User: The target is an Immunity protein 35 domain-containing protein from Nocardia.

Target sequence: MPEVLETPDQVREYLARALRTDRKFRVLPTQYAWVVQGVLTPEERASGQGLGLGNYVVNRQTGVITAHSSLAPQTIGEMYDEAIRTGQPVRGYQVYPATWRVHIERTRETPAEIEYQVQAESLTVPPAEPPVQRLLTINKQTLSYHTDARAIHVTCREATGWAEARSRHNGTWPQTGTFEF

Starting minibinder: MSFYELSDRQYRRQMRRLIRRYRRLRRQGADYEELFLIRAQMDYLYEEYGPDDYERFMDNYYR

In silico complex, binder last:
Amino acid sequence: MPEVLETPDQVREYLARALRTDRKFRVLPTQYAWVVQGVLTPEERASGQGLGLGNYVVNRQTGVITAHSSLAPQTIGEMYDEAIRTGQPVRGYQVYPATWRVHIERTRETPAEIEYQVQAESLTVPPAEPPVQRLLTINKQTLSYHTDARAIHVTCREATGWAEARSRHNGTWPQTGTFEF
Amino acid sequence: MSFYELSDRQYRRQMRRLIRRYRRLRRQGADYEELFLIRAQMDYLYEEYGPDDYERFMDNYYR
């Protein structure tokens, strides 16, 4: 059942659930979408973080959320609506629904490094790629990382970010975890 | 048809601002979900405009 996305407040409530954030958003309606921008807190504004706020777009019909550049929200909306109107693929990086599920398990840890077995599956239908398995090594101080494949797969980049964020909140790097993005 | 392409200068400026915002949010204790949203904007710019060396930056940027 599609979400009811008829008012700015419904969109804000949807964004809070879909993106798991308490950030407030400015909302601009367009013909096929809602163009939204995160609102800075007073603390963020006082620290000079006001430059270059990016845009996200919520498709009115599907609820799919995509990330876009920092152009004016009206411009982003025009680009988005034009793509739909002309049957072209919409431009944007999908942030919701998740397109990957990632599972990590710690295989080794030293004072300087932590190593994870990464297992990831594409959630699109059909899957965009076969399942991904990688051995991921992270330097705990610099947060540089590498894998047993030369090319860094996006799921390993996100696993590094997830594990690091958990280490900041919990005081220890996770033993195991599963997340979606 | 739309002509909303970024110049190289606009791309570099937007990417630089996103990197600064990411680092600031991370220092302030932002969780994975909030940082992911910033990375998604960087990924959008990279996919649309990115020069070859952007991959090297992203590989090192979770720092």

Expert: Every structure and every effect on binding described here comes from computation, not experiment.

User: The first design changes binder Leu25 to Tyr and Asp31 to Asn. Leu25, in helix 1, grazes target Arg23, Glu44 and Gln49, while Asp31, in a loop, brushes target His169. Is the pair positive, negative or null for affinity?

Expert: Null, most likely. Tyr25 hydrogen bonds to target Glu44 and Gln49 and rests on Leu53, while Asn31 only skims Ala165. Binder Glu34 loses its salt bridge to target Arg23, which may offset the new bonds. The starting design remains the reference for comparison.

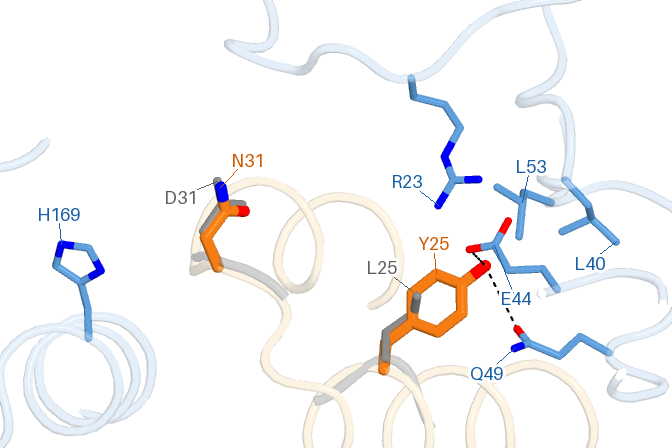
Leu25 to Tyr and Asp31 to Asn near target Glu44, Gln49, Leu53 and His169, with old side chains gray, new ones orange and target residues blue. Dashes in these pictures mark polar contacts in a single prediction; the text goes by what most predictions agree on, which may be fewer bonds.

User: In binder helix 2, Arg39 pairs with target Glu158 close to Arg157, and Tyr44 lies against target Ala67, His68, Ser69, Arg91 and Gly92. Good or bad for binding: Arg39 to Lys with Tyr44 to Met?

Expert: Bad, by prediction, so neither is kept. Lys39 preserves the salt bridge, but Met44 touches only target His68, Ser69 and Tyr93. Binder Tyr4, Glu5 and Gln14 also lose polar contacts. A flexible methionine may cover this patch less well than a broad ring, though the two substitutions cannot be judged separately.

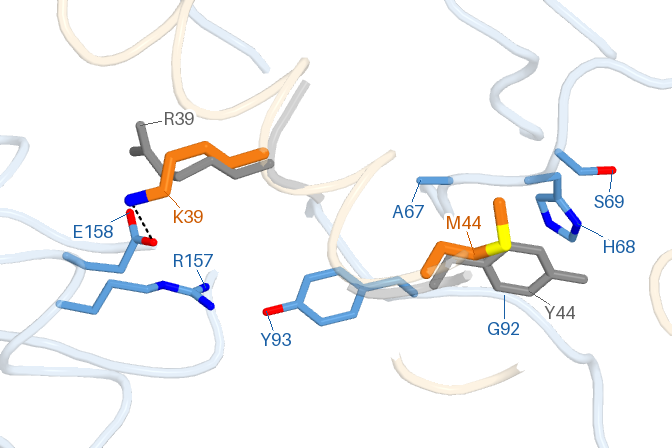
Arg39 to Lys and Tyr44 to Met, with target Ala67, His68, Ser69, Tyr93, Arg157 and Glu158.

User: Gln41, in binder helix 2, sits against target Gly54 and Tyr56 and hydrogen bonds to the latter. What is the net effect of Gln41 to Phe?

Expert: No net effect is predicted. The ring spreads over target Gly54, Asn55, Tyr56 and Ala67 but cannot make the amide's hydrogen bond. Binder Glu34 and Leu37 also lose polar links to target Arg23 and Tyr56. Wider packing seems to balance those losses, and Gln41 stays.

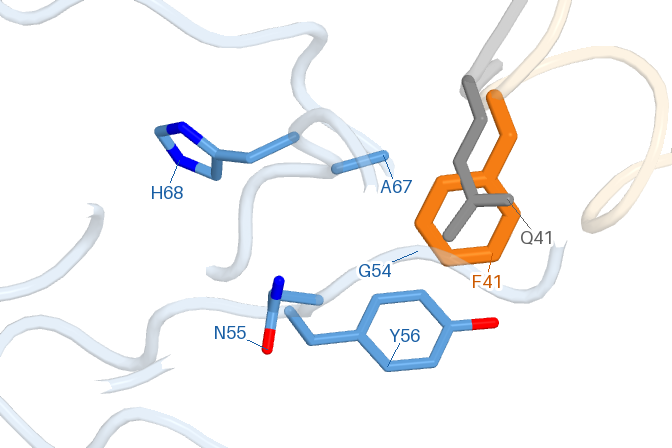
Gln41 to Phe, with target Gly54, Asn55, Tyr56 and Ala67.

User: Binder Glu33, early in helix 2, lies along target Arg20 and forms a salt bridge with it. How would you rate Glu33 to Gln for affinity?

Expert: Most likely null. Gln33 touches target Leu19 and Arg20, hydrogen bonding to the backbone of the first and to the second's side chain. These neutral bonds apparently substitute for the charge pair. The reference is unchanged.

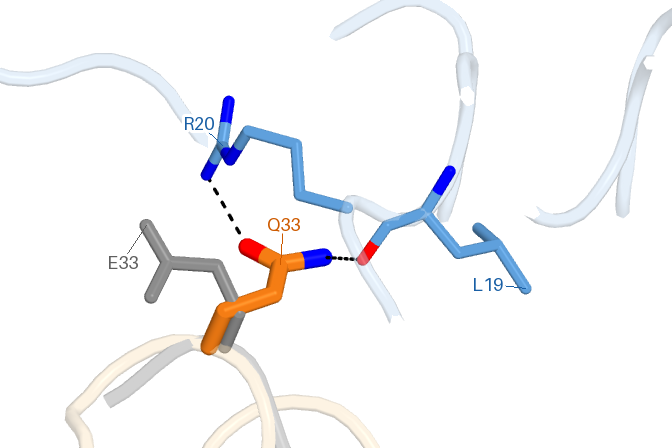
Glu33 to Gln, with target Leu19 and Arg20.

User: Arg17, in binder helix 1, rests on target Leu51 and Gly52. Is Arg17 to Asn good or bad for binding?

Expert: Neither, in the prediction. The shorter asparagine hardly reaches those two residues, which suggests that this contact contributes little. Arg17 is retained.

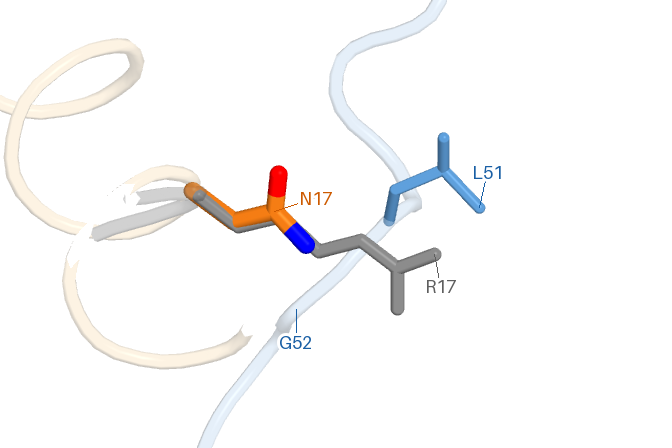
Arg17 to Asn, with target Leu51 and Gly52.

User: Asp43, in binder helix 2, touches and hydrogen bonds to target Tyr93 and makes a salt bridge with Arg157. What is the net effect of Asp43 to Thr?

Expert: A net gain in predicted binding, and this design becomes the reference. Thr43 still leans on target Tyr93 and now hydrogen bonds to Arg157, while binder Met58 picks up target Tyr145. Threonine offers a methyl group for packing and a hydroxyl for bonding, and it may be cheaper to bury than a carboxylate, especially with target Glu158 nearby.

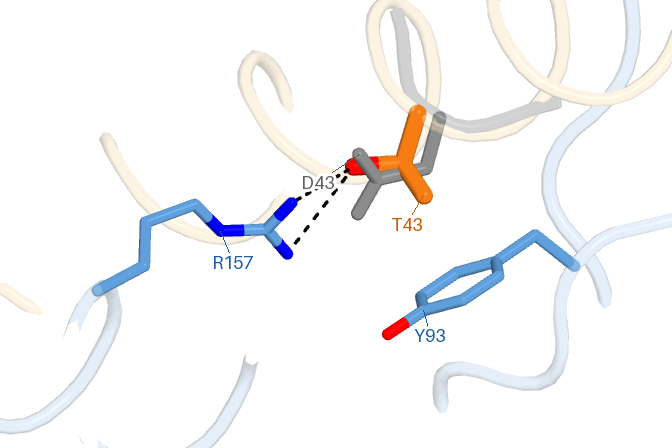
Asp43 to Thr, with target Tyr93 and Arg157.

User: With Thr43 in place, binder Glu33 still pairs with target Arg20. Is Glu33 to Gln positive, negative or null here?

Expert: The expected effect is null. Gln33 again hydrogen bonds to target Arg20 and the Leu19 backbone, so a negative charge seems optional at this position. Glu33 stays.

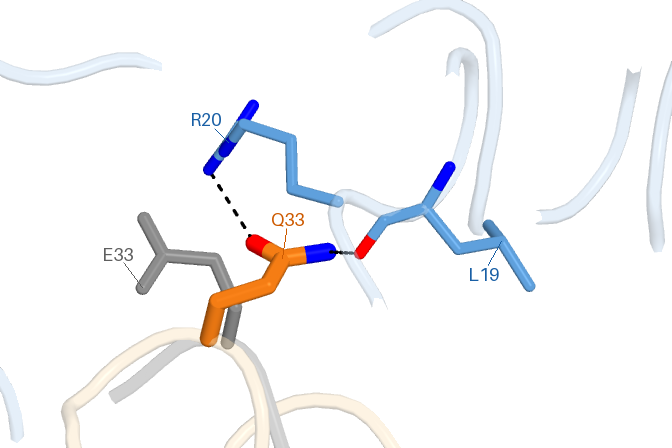
Glu33 to Gln in the Thr43 design, with target Leu19 and Arg20.

User: Binder Gln41 now hydrogen bonds to target Tyr56 and the Gly54 backbone, and Met58, in helix 3, lies against target Tyr145 and Arg157. Good or bad: Gln41 to Phe with Met58 to Asp?

Expert: Bad, with a large predicted loss, and the pair is dropped. The binder shifts on the target. Phe41 touches only target Gly52 and Gly54, Asp58 finds no lasting partner, and binder Leu6 and Gln14 let go of target Leu71 and Ser70. Altering two separate contact points at once may unsettle the binding mode.

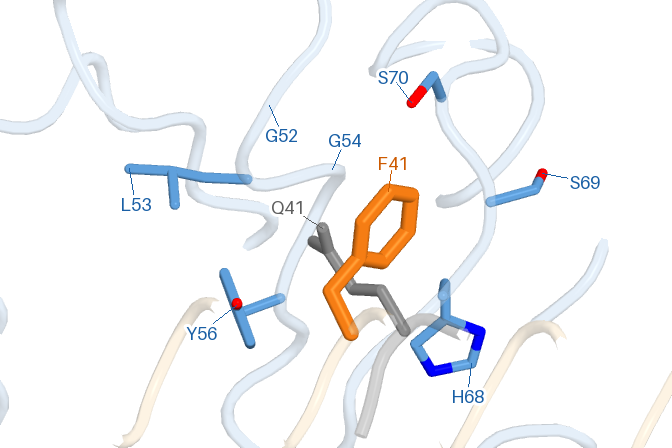
Gln41 to Phe in the design that also carries Asp58, with target Gly52, Gly54, Tyr56 and Ser70.

User: What is the net effect of Gln41 to Phe alone, giving up the same bonds to target Gly54 and Tyr56?

Expert: None, as modelled, so the reference holds. Phe41 covers target Gly54, Asn55, Tyr56 and Ala67, again apparently trading hydrogen bonds for packing. By itself it does not account for the pair's large loss.

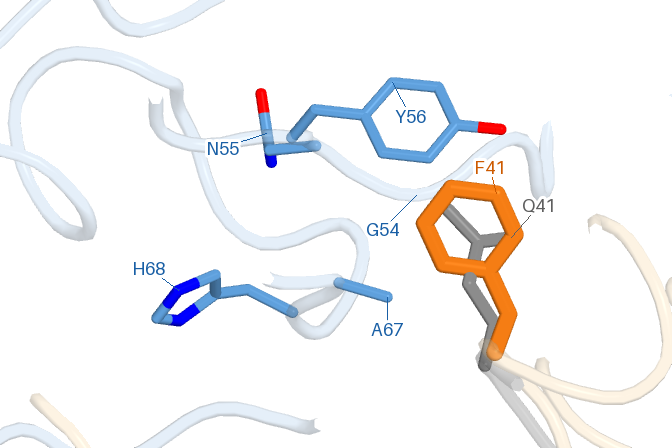
Gln41 to Phe in the Thr43 design, with target Gly54, Asn55, Tyr56 and Ala67.

User: Rate Met58 to Asp alone, replacing the side chain that touches target Tyr145 and Arg157.

Expert: Null for affinity, most likely, and Met58 stays. Asp58 touches and hydrogen bonds to target Tyr145, which may make up for the lost methionine packing. Each substitution is therefore tolerated singly, and the contacts do not reveal why the combination fares so poorly.

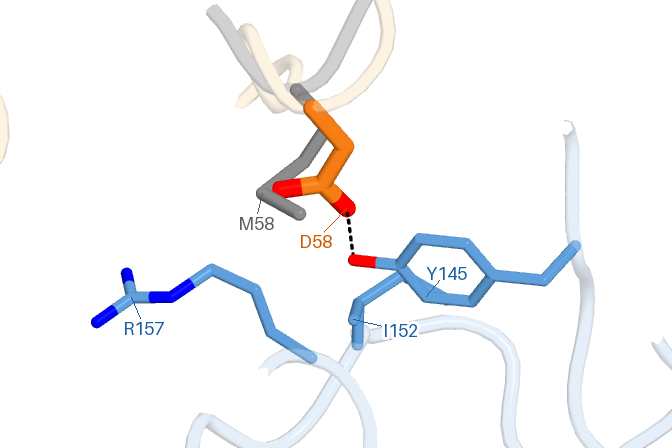
Met58 to Asp, with target Tyr145, Ile152 and Arg157.

User: Binder Arg17 rests on target Leu51, and Gln41 bonds to target Gly54 and Tyr56. Is Arg17 to Gln with Gln41 to Phe good or bad?

Expert: Neither good nor bad for predicted binding. Gln17 only brushes target Leu51, while Phe41 covers its usual patch plus His68. This fits a minor role for position 17 and an even trade at 41. Neither is carried forward.

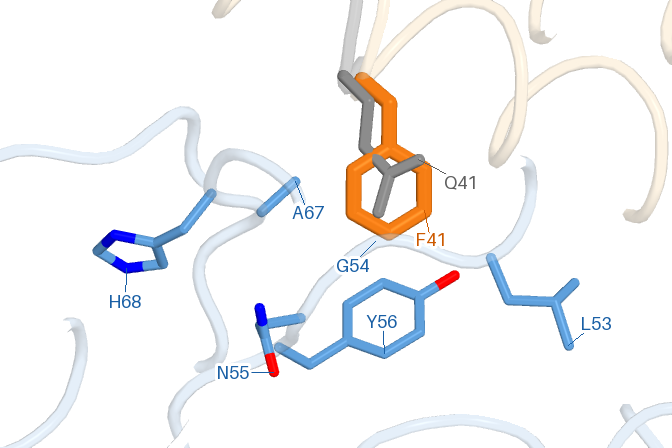
Gln41 to Phe in the design that also carries Gln17, with target Gly54, Asn55, Tyr56, Ala67 and His68.

User: Glu47, in binder helix 2, grazes target Tyr93, and Tyr62, in the binder's tail, touches target Leu143. What is the net effect of Glu47 to Lys with Tyr62 to His?

Expert: A large net loss in predicted binding, so both are discarded. Lys47 lies against target Tyr93 and His62 still meets Leu143, so the local contacts explain little. Farther away, binder Leu6 and Gln14 lose their hold on target Leu71 and Ser70. A lysine might be unwelcome on a surface bearing target Arg91 and Arg157, but either substitution could be responsible.

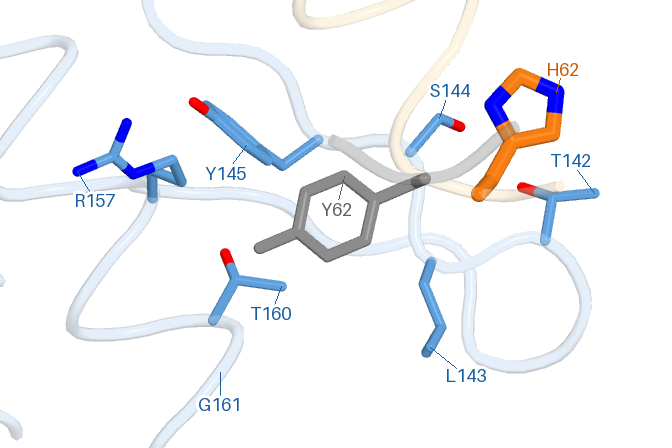
Tyr62 to His in the design that also carries Lys47, with target Leu143, Tyr145 and Arg157.

User: Leu37, in binder helix 2, nestles among target Leu19, Tyr56 and Val95, and its backbone hydrogen bonds to Tyr56. Is Leu37 to Gln positive, negative or null?

Expert: Negative for affinity, most likely. Gln37 touches and hydrogen bonds to target Tyr56 but loses Leu19 and Val95. A polar amide is probably a poor match for this hydrophobic patch, so Leu37 stays.

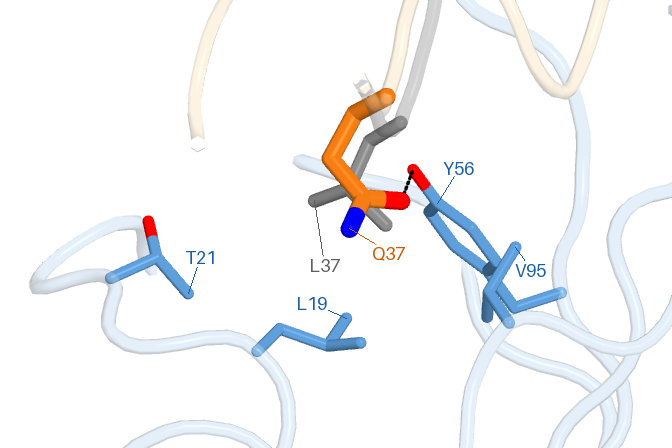
Leu37 to Gln, with target Leu19, Tyr56 and Val95.

User: In the reference, the binder's loop residue Asp31 has no consistent partner on the target. Good or bad for binding: Asp31 to Glu?

Expert: Neither, according to the prediction. The longer side chain just reaches target His169, probably too lightly to matter. Asp31 is retained.

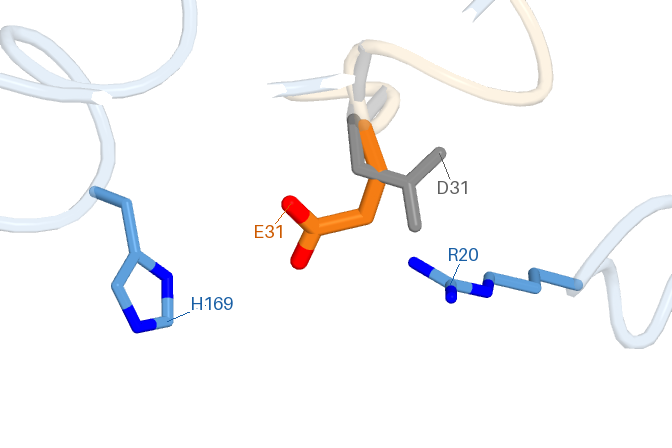
Asp31 to Glu, with target Arg20 and His169.

User: Phe3, in the binder's opening loop, makes no stable target contact, and Tyr62 touches target Leu143. What is the net effect of Phe3 to Lys with Tyr62 to Phe?

Expert: A net gain in predicted binding, making this the new reference. Lys3 forms a salt bridge with target Glu78, and neighboring binder Tyr4 settles against Glu78 and hydrogen bonds to Glu82. Phe62, lacking the hydroxyl, lies against target Arg157. A positive charge plausibly suits that acidic target helix, and an aromatic ring can pack along arginine, but the credit cannot be divided between them.

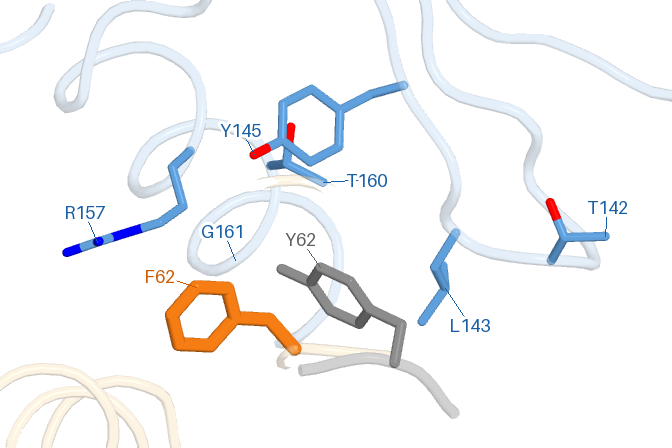
Tyr62 to Phe in the design that also carries Lys3, with target Leu143, Tyr145 and Arg157.

User: In this reference, binder Gln41 touches target Gly54 and Tyr56 and hydrogen bonds to the backbone at Gly54 and Asn55. How does Gln41 to Phe rate for affinity?

Expert: Null, most likely. The ring covers target Gly54, Asn55, Tyr56, Ala67 and His68, but binder Glu34 and Leu37 again lose their polar links to target Arg23 and Tyr56. The exchange appears even, and Gln41 stays.

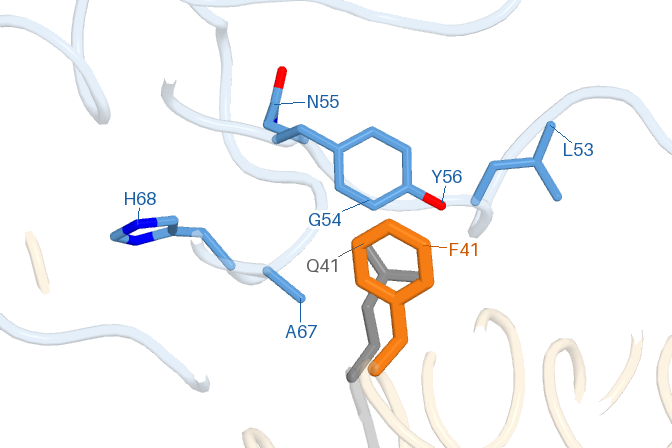
Gln41 to Phe in the Lys3, Thr43 and Phe62 design, with target Gly54, Asn55, Tyr56, Ala67 and His68.

User: Which design is best overall?

Expert: The one carrying Phe3 to Lys, Asp43 to Thr and Tyr62 to Phe. It has a confidently modelled interface and is predicted to bind better than the start.

Final sequence: MSKYELSDRQYRRQMRRLIRRYRRLRRQGADYEELFLIRAQMTYLYEEYGPDDYERFMDNYFR

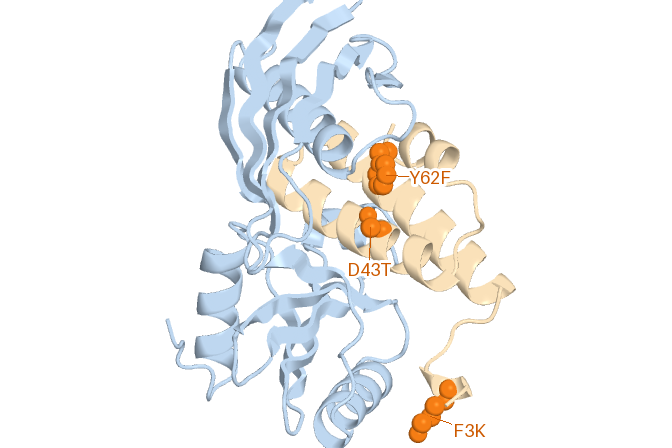
The final complex, with the target pale blue, the binder pale orange and side chains that differ from the start as orange spheres.

User: What does this target want from a binder?

Expert: The predictions favor an interface carried by binder helix 2. They prefer hydrophobic Leu37 against target Leu19, Tyr56 and Val95, and small, neutral Thr43 between target Tyr93 and Arg157. Aromatic Tyr44 across the target's Ala67 to Ser69 and Arg91 to Tyr93 segments also looks worth keeping. Binder Tyr32 and Phe36 add aromatic packing around target Trp162, Phe179 and Phe181, though neither is varied here.

At the binder's ends, the predictions favor Lys3 beside target Glu78 together with Phe62 on target Arg157. Binder positions 17, 31 and 33 tolerate the polar alternatives tried, and position 41 usually accepts either an amide or a ring.

They disfavor glutamine at 37 and the pairs Lys39 with Met44, Phe41 with Asp58, and Lys47 with His62. All three pairs break binder Gln14's hydrogen bond to the target Ser70 backbone, and both large predicted losses also release binder Leu6 from target Leu71, so those contacts appear worth protecting.